# Nanobody variants against a HicB family antitoxin

The target is the type II toxin-antitoxin system HicB family antitoxin from Herbaspirillum.

Target sequence: MELLLAIQKDENSVFGVTVPAIEGCFSWGDTLEEAVKNARDAIEMHLDATLEIGGEIGIANVELDEVKRNFENAHFVFIEIDDRKVDRSPERINISVPRFVLNKIDDYVETRHESRSGFLARAALRTISEESDIDNTTHAPA

Starting nanobody binder, numbered sequentially along the chain: DVQLQASGGGSVQAGGSLRLSCVASQNIIRIAELGWYRQVPGSQRERVALIGFSRTDYAGSVEGRFTISRDNAKNSIYLQMNNLKPEDSAVYYCRALYKSLYWGQGTQVTVSS

This is the structural model for those sequences.
């Protein structure tokens, strides 16, 4: 996804970065390049923290004209953020599975009115959650 | 407009401690970039500590001795200054970035040998 950054600095401070679409998401840097890099990291950390507590990610629609009015003497940059970890859309993939394992999956899901792909996704998430034993508040995804 | 009120400065012997406070006039502590800067007369203002969403940053000269924190309920940030040295003597300013850049008035810290 693409997000707008508002970058501001006076003579005696760091480059400050605000993310207008994400309240409370901000960063800084000693150079413009560093500020943008750190803002990317801050956005990804914000998304991760929200997902860990099962919260909804609040990304507002922002109009450039409104942001320009609200952010004095700001430089504006768009950045690309990898949103795959928050994307619940299905993706078609090709995999190879040993035939005897596939037969076991098919036998199991047929008696439960579940799809092959649904089973694989559920089993993978359960296994990942169980192996993440340092955070016992982690739950299977909804 | 945001107003920032810094306090807690004073005189202390080397090795002592002080705690600076900065109160914001609006409830912005959760949603603003906040920090402390300091200035010795005749020099440029320098960064001391910044606090963001999940990140803190310290000048190398104060790392391990100073701690920045915030209290959202009191609309405040703090700078705990331990093991103070004479070279830490300066006017300390708090700063906020919230749509615009805002500076508080300074508070004097004096560390004697």
């Amino acid at each position: 996804m693409e997000l707008l950054l508002a970058i501001q600095k006076d003579e005696n401070s760091v480059f400050g970065v605000t993310v207008p679409a994400i309240e409370g998401c901000f960063s800084w840097g000693d150079t413009l390049e560093e500020a943008v890099k750190n803002a990317r990291d801050a956005i990804e950390m914000h998304l991760d923290a929200t997902l860990e507590i099962g919260g909804e990610i609040g990304i507002a629609n922002v109009e450039l004209d409104e942001v320009k009015r609200n952010f004095e003497n700001a430089h504006f940059v768009f950045i690309e953020i990898d949103d795959r970890k928050v994307d619940r859309s299905p993706e078609r993939i090709n995999i190879s599975v040993p035939r005897f394992v596939l037969n076991k999956i098919d036998d199991y899901v047929e008696t439960r009115h579940e799809s092959r792909s649904g089973f694989l996704a559920r089993a993978a998430l359960r296994t990942i959650s169980e192996e993440s034993d340092i955070d016992n508040t982690t739950h299977a995804p909804a | 407009d945001v107003q920032l009120q810094a306090s807690g400065g004073g005189s202390v012997q080397a090795g002592g401690s002080l705690r600076l406070s900065c109160v914001a006039s609006q409830n912005i502590i959760r949603i603003a970039e906040l920090g402390w800067y300091r200035q010795v007369p005749g020099s440029q203002r320098e960064r001391v500590a910044l606090i963001g969403f999940s990140r803190t940053d310290y000048a190398g000269s104060v790392e391990g001795r100073f701690t920045i924190s915030r209290d959202n309920a009191k609309n405040s940030i703090y700078l705990q200054m331990n093991n103070l040295k004479p070279e830490d003597s300066a006017v300390y300013y708090c700063r906020a970035l919230y749509k615009s850049l805002y500076w508080g008035q300074g508070t004097q810290v004096t560390v004697s040998s």

All structures and binding effects here are computed predictions, not laboratory measurements.

1. Q: Binder Arg30 (CDR1) grazes target Gly24 and Phe26, while Leu50 (CDR2) rests on target Val14 and Trp28. Do Arg30Lys and Leu50Ser improve or spoil predicted binding? A: They spoil it, and the model cannot place the binder reliably. Small, polar serine may leave a hydrophobic patch uncovered, though either change could be responsible.

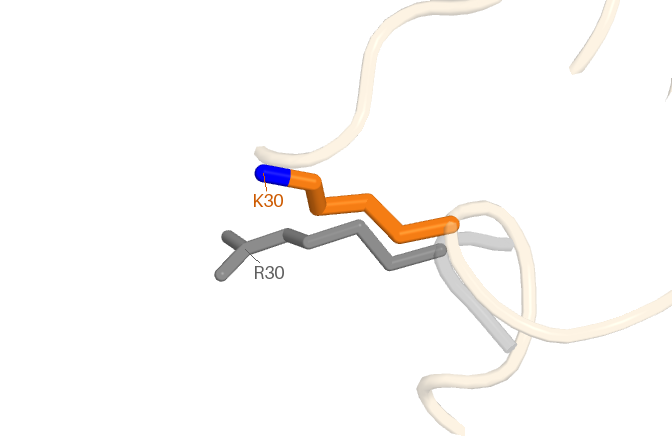
Arg30Lys is overlaid on the earlier pose, with the old side chain gray and the new orange; target residues, blue in close-ups, are too distant to appear. Each close-up shows one of several predicted models, with close polar atoms joined by dashes; the text follows the consensus of the predictions, so the two can differ.

2. Q: Binder Arg55 (CDR2) lies against target Trp28 and hydrogen-bonds to its backbone and to Ser27. Does Arg55Ser, paired with Leu50Gln over target Val14 and Trp28, affect binding? A: Predicted binding weakens, with no dependable pose. Serine lacks arginine's reach and glutamine is more polar than leucine, so both may loosen the hold on Trp28.

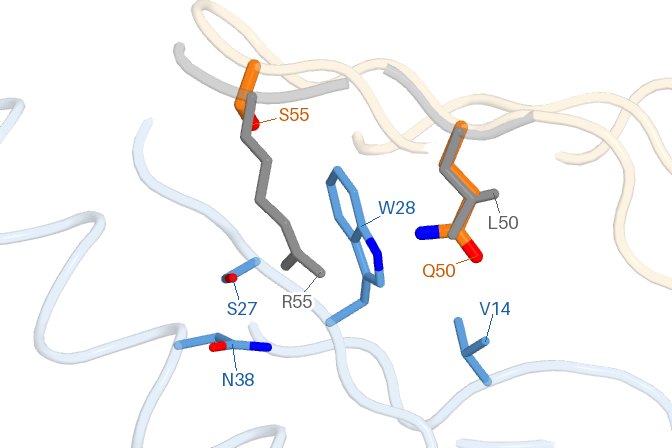
Arg55Ser and Leu50Gln are overlaid on the earlier pose near target Val14, Ser27 and Trp28.

3. Q: Binder Ser100 (CDR3) hydrogen-bonds to target Glu72, and Leu50 covers target Val14 and Trp28. With Leu50Arg and Ser100Ile, is binding less or more avid than in the best design so far? A: Less avid, the model predicts, and the pose is uncertain. Isoleucine has no hydroxyl for Glu72, and arginine probably brings charge into a greasy contact.

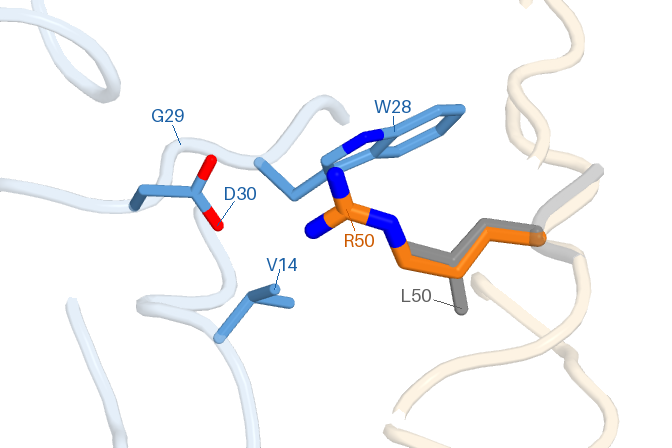
Leu50Arg is overlaid on the earlier pose near target Val14, Trp28 and Asp30.

4. Q: Binder Ala32 (CDR1) just brushes target Phe26, and Ser100 bonds to target Glu72. Does a variant with Ala32Ile and Ser100Glu retain, exceed or fall short of the current predicted binding? A: It falls short and has no trustworthy pose. Isoleucine may be too bulky here, and the new glutamate could repel Glu72.

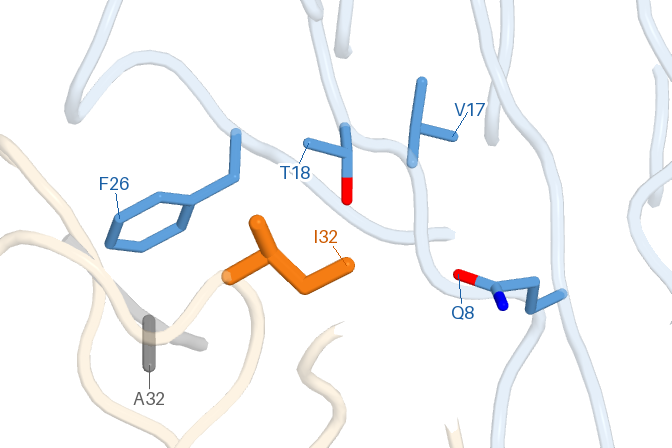
Ala32Ile is overlaid on the earlier pose near target Thr18 and Phe26.

5. Q: Binder Glu33 (CDR1) touches target Phe26 and Trp28, and Leu97 (CDR3) touches target Gln8 and Gly16. Do Glu33Pro and Leu97Trp help or hurt? A: They help predicted binding, and both are carried forward. Pro33 sits against target Gly16, Phe26 and Ser27. Trp97 keeps leucine's contacts, adds target Ser13 and Val14, and hydrogen-bonds to the Val14 backbone. Binder Arg95 gains a salt bridge to target Asp10, and binder Phe53 meets target Gly24 and Phe26, while binder Ile31 leaves Gly24. Removing a charge beside aromatic rings and covering more surface may both contribute.

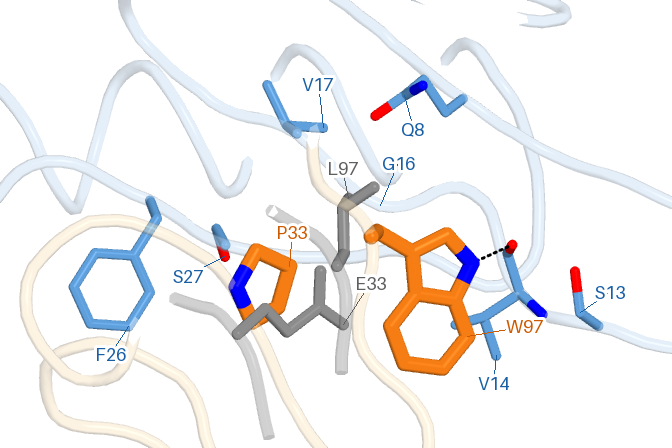
Leu97Trp and Glu33Pro appear with target Gln8, Val14, Gly16 and Phe26.

6. Q: Binder Ser54 (CDR2) touches target Met45, and Arg95 (CDR3) pairs with target Asp10. Do Ser54Thr and Arg95Phe affect binding? A: Predicted binding weakens sharply, and the pose becomes unreliable. Phenylalanine cannot form the salt bridge, a plausible cost, though threonine's extra methyl may also matter.

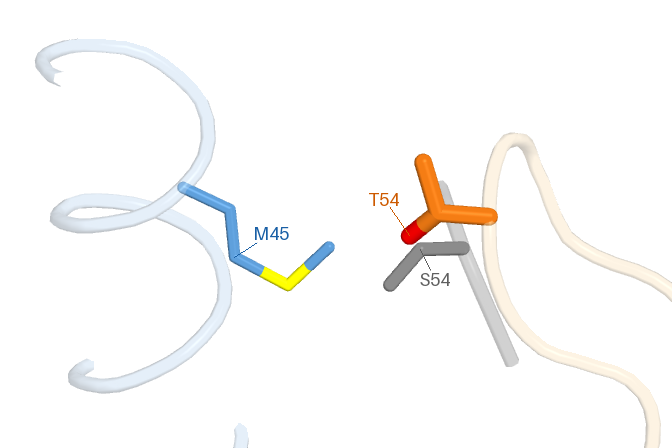
Ser54Thr appears with target Met45.

7. Q: Binder Ile51 (CDR2) skims target Phe26 and Trp28, while Arg55 bonds to target Ser27 and Trp28. Is binding less or more avid with Ile51Pro and Arg55Leu? A: It is predicted to be far less avid, with no settled pose. Leucine cannot supply arginine's side-chain hydrogen bonds, and proline may distort the strand leading into the loop.

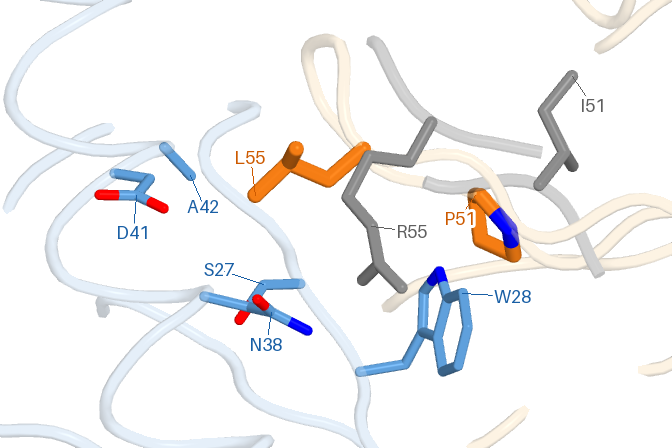
Arg55Leu and Ile51Pro appear with target Ser27, Trp28 and Asn38.

8. Q: Binder Pro33 meets target Gly16, Phe26 and Ser27. Binder Lys99 (CDR3) lies along target Asn70 and Phe71, its backbone bonding to target Gln8 and Glu72. With Pro33Arg and Lys99Phe, does predicted binding match, exceed or fall short of the best design so far? A: It falls far short, and no reliable placement emerges. Arginine may crowd proline's site, and a rigid ring may fit poorly where flexible lysine lay.

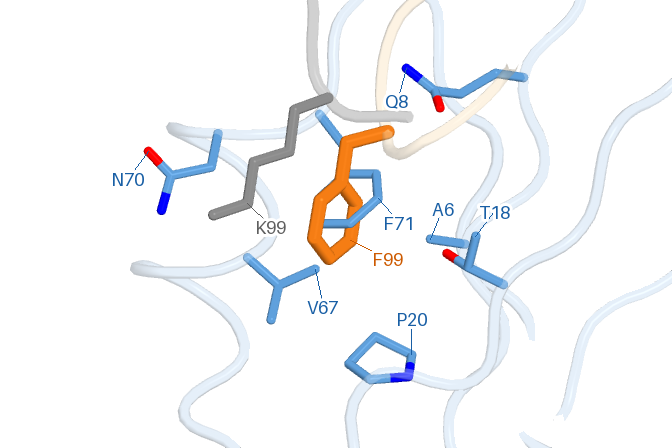
Lys99Phe is overlaid on the earlier pose near target Gln8, Asn70 and Phe71.

9. Q: Binder Trp97 spans target Gln8, Ser13, Val14 and Gly16. Binder Leu101 (CDR3) touches target Gln8 and Asp10 and bonds through its backbone to Glu72. Do Trp97Phe and Leu101Ile improve or spoil binding? A: They spoil it in the model. Phe97 only grazes target Val14, Gly16 and Thr18, and Ile101 only brushes Asp10. Binder Arg95 gains a bond to target Ser13, but binder Asp57 loses target Trp28, among other shifts. Phenylalanine is smaller and lacks the ring NH that probably bonds to Val14, so hydrophobicity alone seems insufficient.

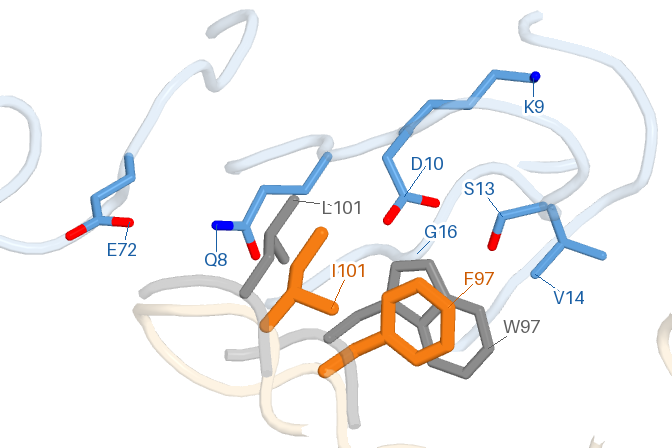
Trp97Phe and Leu101Ile appear with target Gln8, Asp10, Val14 and Glu72.

10. Q: Binder Ala32 lightly touches target Thr18 and Phe26, and Lys99 runs along target Asn70 and Phe71. Do Ala32Leu and Lys99Val alter binding? A: Predicted binding drops steeply, leaving the pose in doubt. Position 32 may again lack room, and short, branched valine may not reproduce lysine's packing.

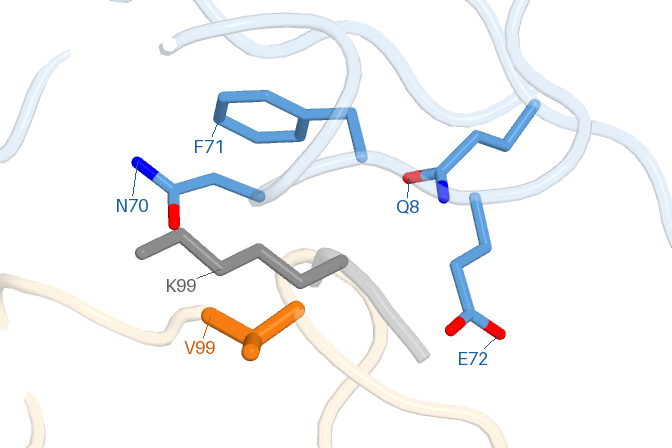
Lys99Val appears with target Gln8, Asn70, Phe71 and Glu72.

11. Q: Binder Ile31 (CDR1) rests on target Glu23, and Lys99 on target Asn70 and Phe71. Do Ile31Leu and Lys99Gly make binding less or more avid? A: Less avid, by prediction, with no convincing pose. Glycine removes the side-chain packing and may loosen the backbone that bonds to the target. Leucine's share is unknown.

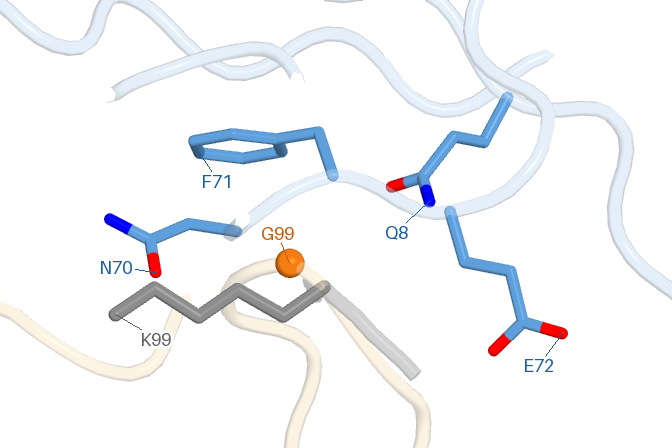
Lys99Gly appears with target Gln8, Asn70, Phe71 and Glu72.

12. Q: Binder Ile29 (CDR1) grazes target Phe26, and Phe53 (CDR2) lies on target Gly24 and Phe26. With Ile29Val and Phe53Ser, does predicted binding equal, exceed or fall short of the best design so far? A: It far exceeds it, and both changes are kept. Val29 still only grazes Phe26. Ser53 nestles against target Cys25 and Phe26 and hydrogen-bonds to the Gly24 and Phe26 backbones, including a backbone-to-backbone bond with Phe26. Binder framework Arg70 also reaches Phe26. A small polar residue probably lets the loop approach the target strand, although neither change is tested alone.

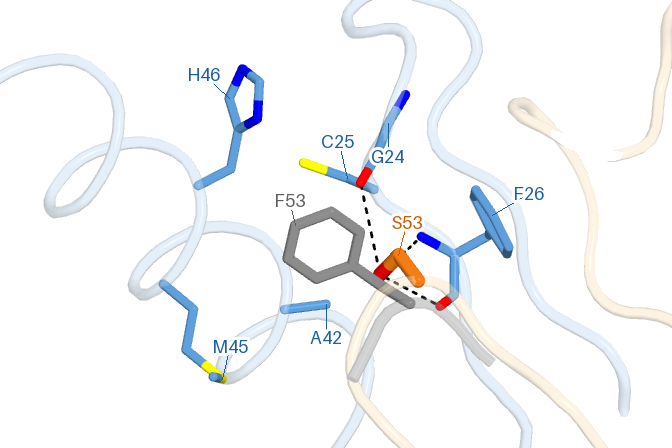
Phe53Ser appears with target Gly24, Cys25 and Phe26.

13. Q: Binder Leu50 covers target Val14 and Trp28, and Lys99 lines target Asn70 and Phe71. Are Leu50Pro and Lys99Arg helpful or harmful? A: They greatly harm predicted binding, and the binder cannot be placed with confidence. Proline may disrupt its strand and shrink the hydrophobic contact. Arginine keeps lysine's charge, but the pairing hides whether it is tolerated.

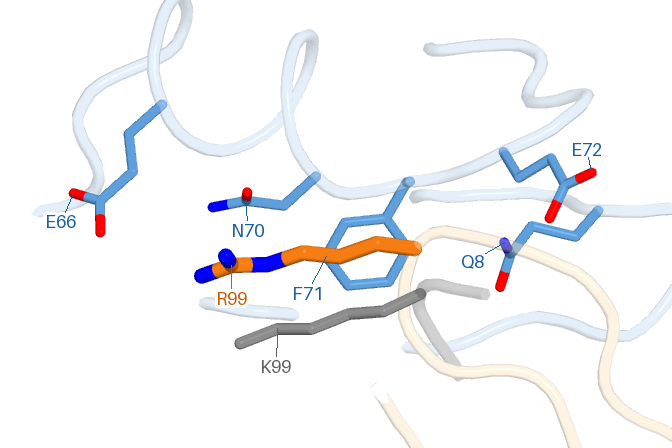
Lys99Arg is overlaid on the earlier pose near target Gln8, Asn70, Phe71 and Glu72.

14. Q: Binder Ile31 touches target Glu23, and Asp57 (CDR2) touches target Trp28. Do Ile31Gly and Asp57Glu affect binding? A: Predicted binding weakens greatly. Gly31 loses Glu23 and merely skims target Thr18 and Phe26. Glu57 keeps Trp28 but brings its negative charge near target Asp30, and binder Ser53 loses its bond to target Gly24. Lost packing and charge repulsion are both plausible causes.

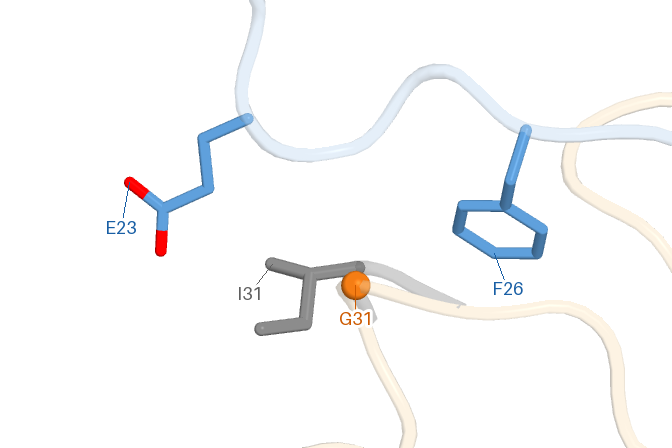
Ile31Gly appears with target Glu23 and Phe26.

15. Q: Binder Ile31 and Asp57 still contact target Glu23 and Trp28, respectively. Is binding less or more avid with Ile31Val and Asp57Phe? A: More avid, the model predicts, and both changes are carried forward. Val31 keeps Glu23, Phe57 lies against Trp28, and binder Arg30 gains a backbone-to-backbone hydrogen bond with target Gly24. An uncharged ring probably suits the tryptophan better than an acid, while the smaller valine may let CDR1 settle.

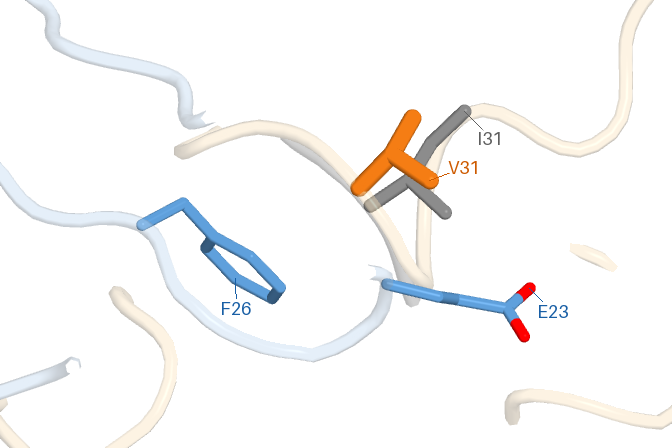
Ile31Val appears with target Glu23 and Phe26.

16. Q: Binder Val31 touches target Glu23, while Ser53 contacts target Cys25 and bonds to the Phe26 backbone. With Val31Phe and Ser53Leu, does predicted binding hold, rise or fall short of the best design so far? A: It falls far short. Phe31 shifts to target Gly24, and Leu53 touches Phe26 without the hydrogen bonds. Binder Arg30 loses its Gly24 bond, and binder Pro33 leaves target Gly16 and Ser27. A new salt bridge from binder Arg55 to target Glu34 does not compensate. The added bulk probably pushes both loops away.

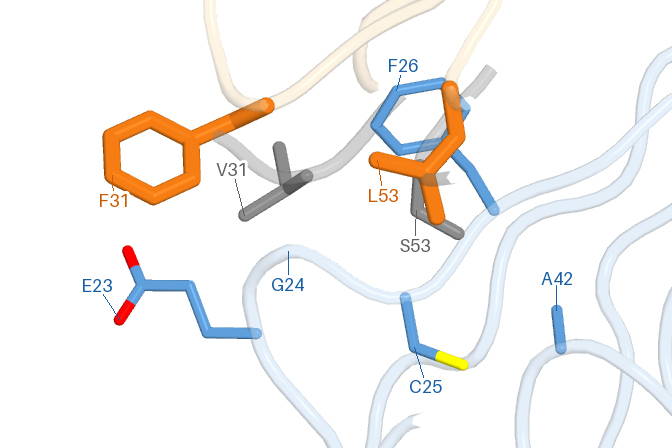
Ser53Leu and Val31Phe appear with target Glu23, Gly24, Cys25 and Phe26.

17. Q: Binder Pro33 sits against target Gly16, Phe26 and Ser27. Binder Tyr98 (CDR3) rests on target Phe71 and bonds through its backbone to target Gln8. Do Pro33Val and Tyr98Arg improve or spoil binding? A: They spoil predicted binding severely, and no firm pose remains. Valine may not hold the loop as proline does, and arginine gives up an aromatic contact.

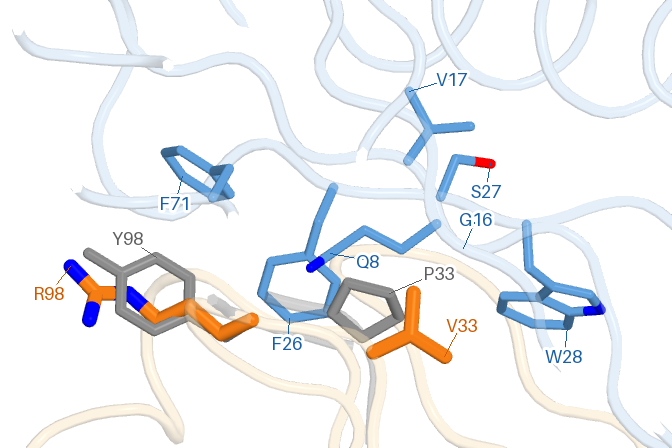
Pro33Val and Tyr98Arg appear with target Gln8, Gly16, Phe26 and Phe71.

The best design overall is variant 15, carrying Ile29Val, Ile31Val, Glu33Pro, Phe53Ser, Asp57Phe and Leu97Trp. It is predicted to bind far better than the start, with a confidently modelled interface.

Final sequence: DVQLQASGGGSVQAGGSLRLSCVASQNIVRVAPLGWYRQVPGSQRERVALIGSSRTFYAGSVEGRFTISRDNAKNSIYLQMNNLKPEDSAVYYCRAWYKSLYWGQGTQVTVSS

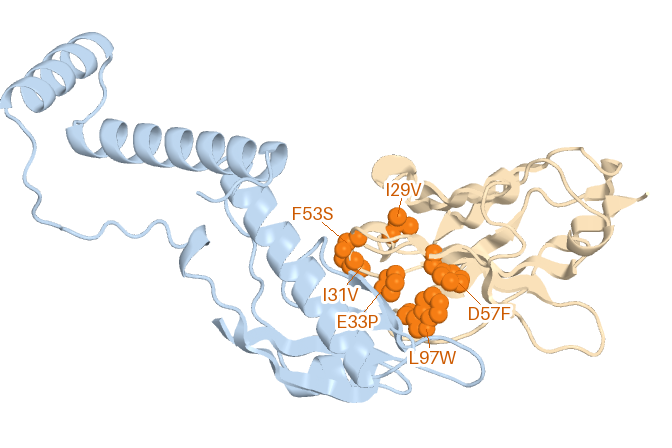
The final complex shows the target in pale blue, the binder in pale orange and the changed side chains as orange spheres.

What does this target want from a binder? Because changes come in pairs, individual preferences remain inferences. Along target residues 23 to 27, the predictions favor compact side chains that let the backbones meet: binder Val31, Ala32, Pro33 and Ser53. Around target Val14 and Trp28, they favor hydrophobic binder Leu50 and Phe57, with Arg55 supplying hydrogen bonds. Binder Trp97 offers both a broad ring and a bond to the target Val14 backbone. Binder Arg47 and Arg95 pair with target Asp30 and Asp10, respectively, while binder Tyr98, Lys99 and Leu101 hold the site around target Gln8, Phe71 and Glu72.

On the binder, the predictions argue against bulk at 32, 33 and 53, glycine or a large ring at 31, polar residues at 50, and proline at 50 or 51. They also disfavor acids near target Asp30 or Glu72, and replacing binder Arg55, Arg95 or Lys99.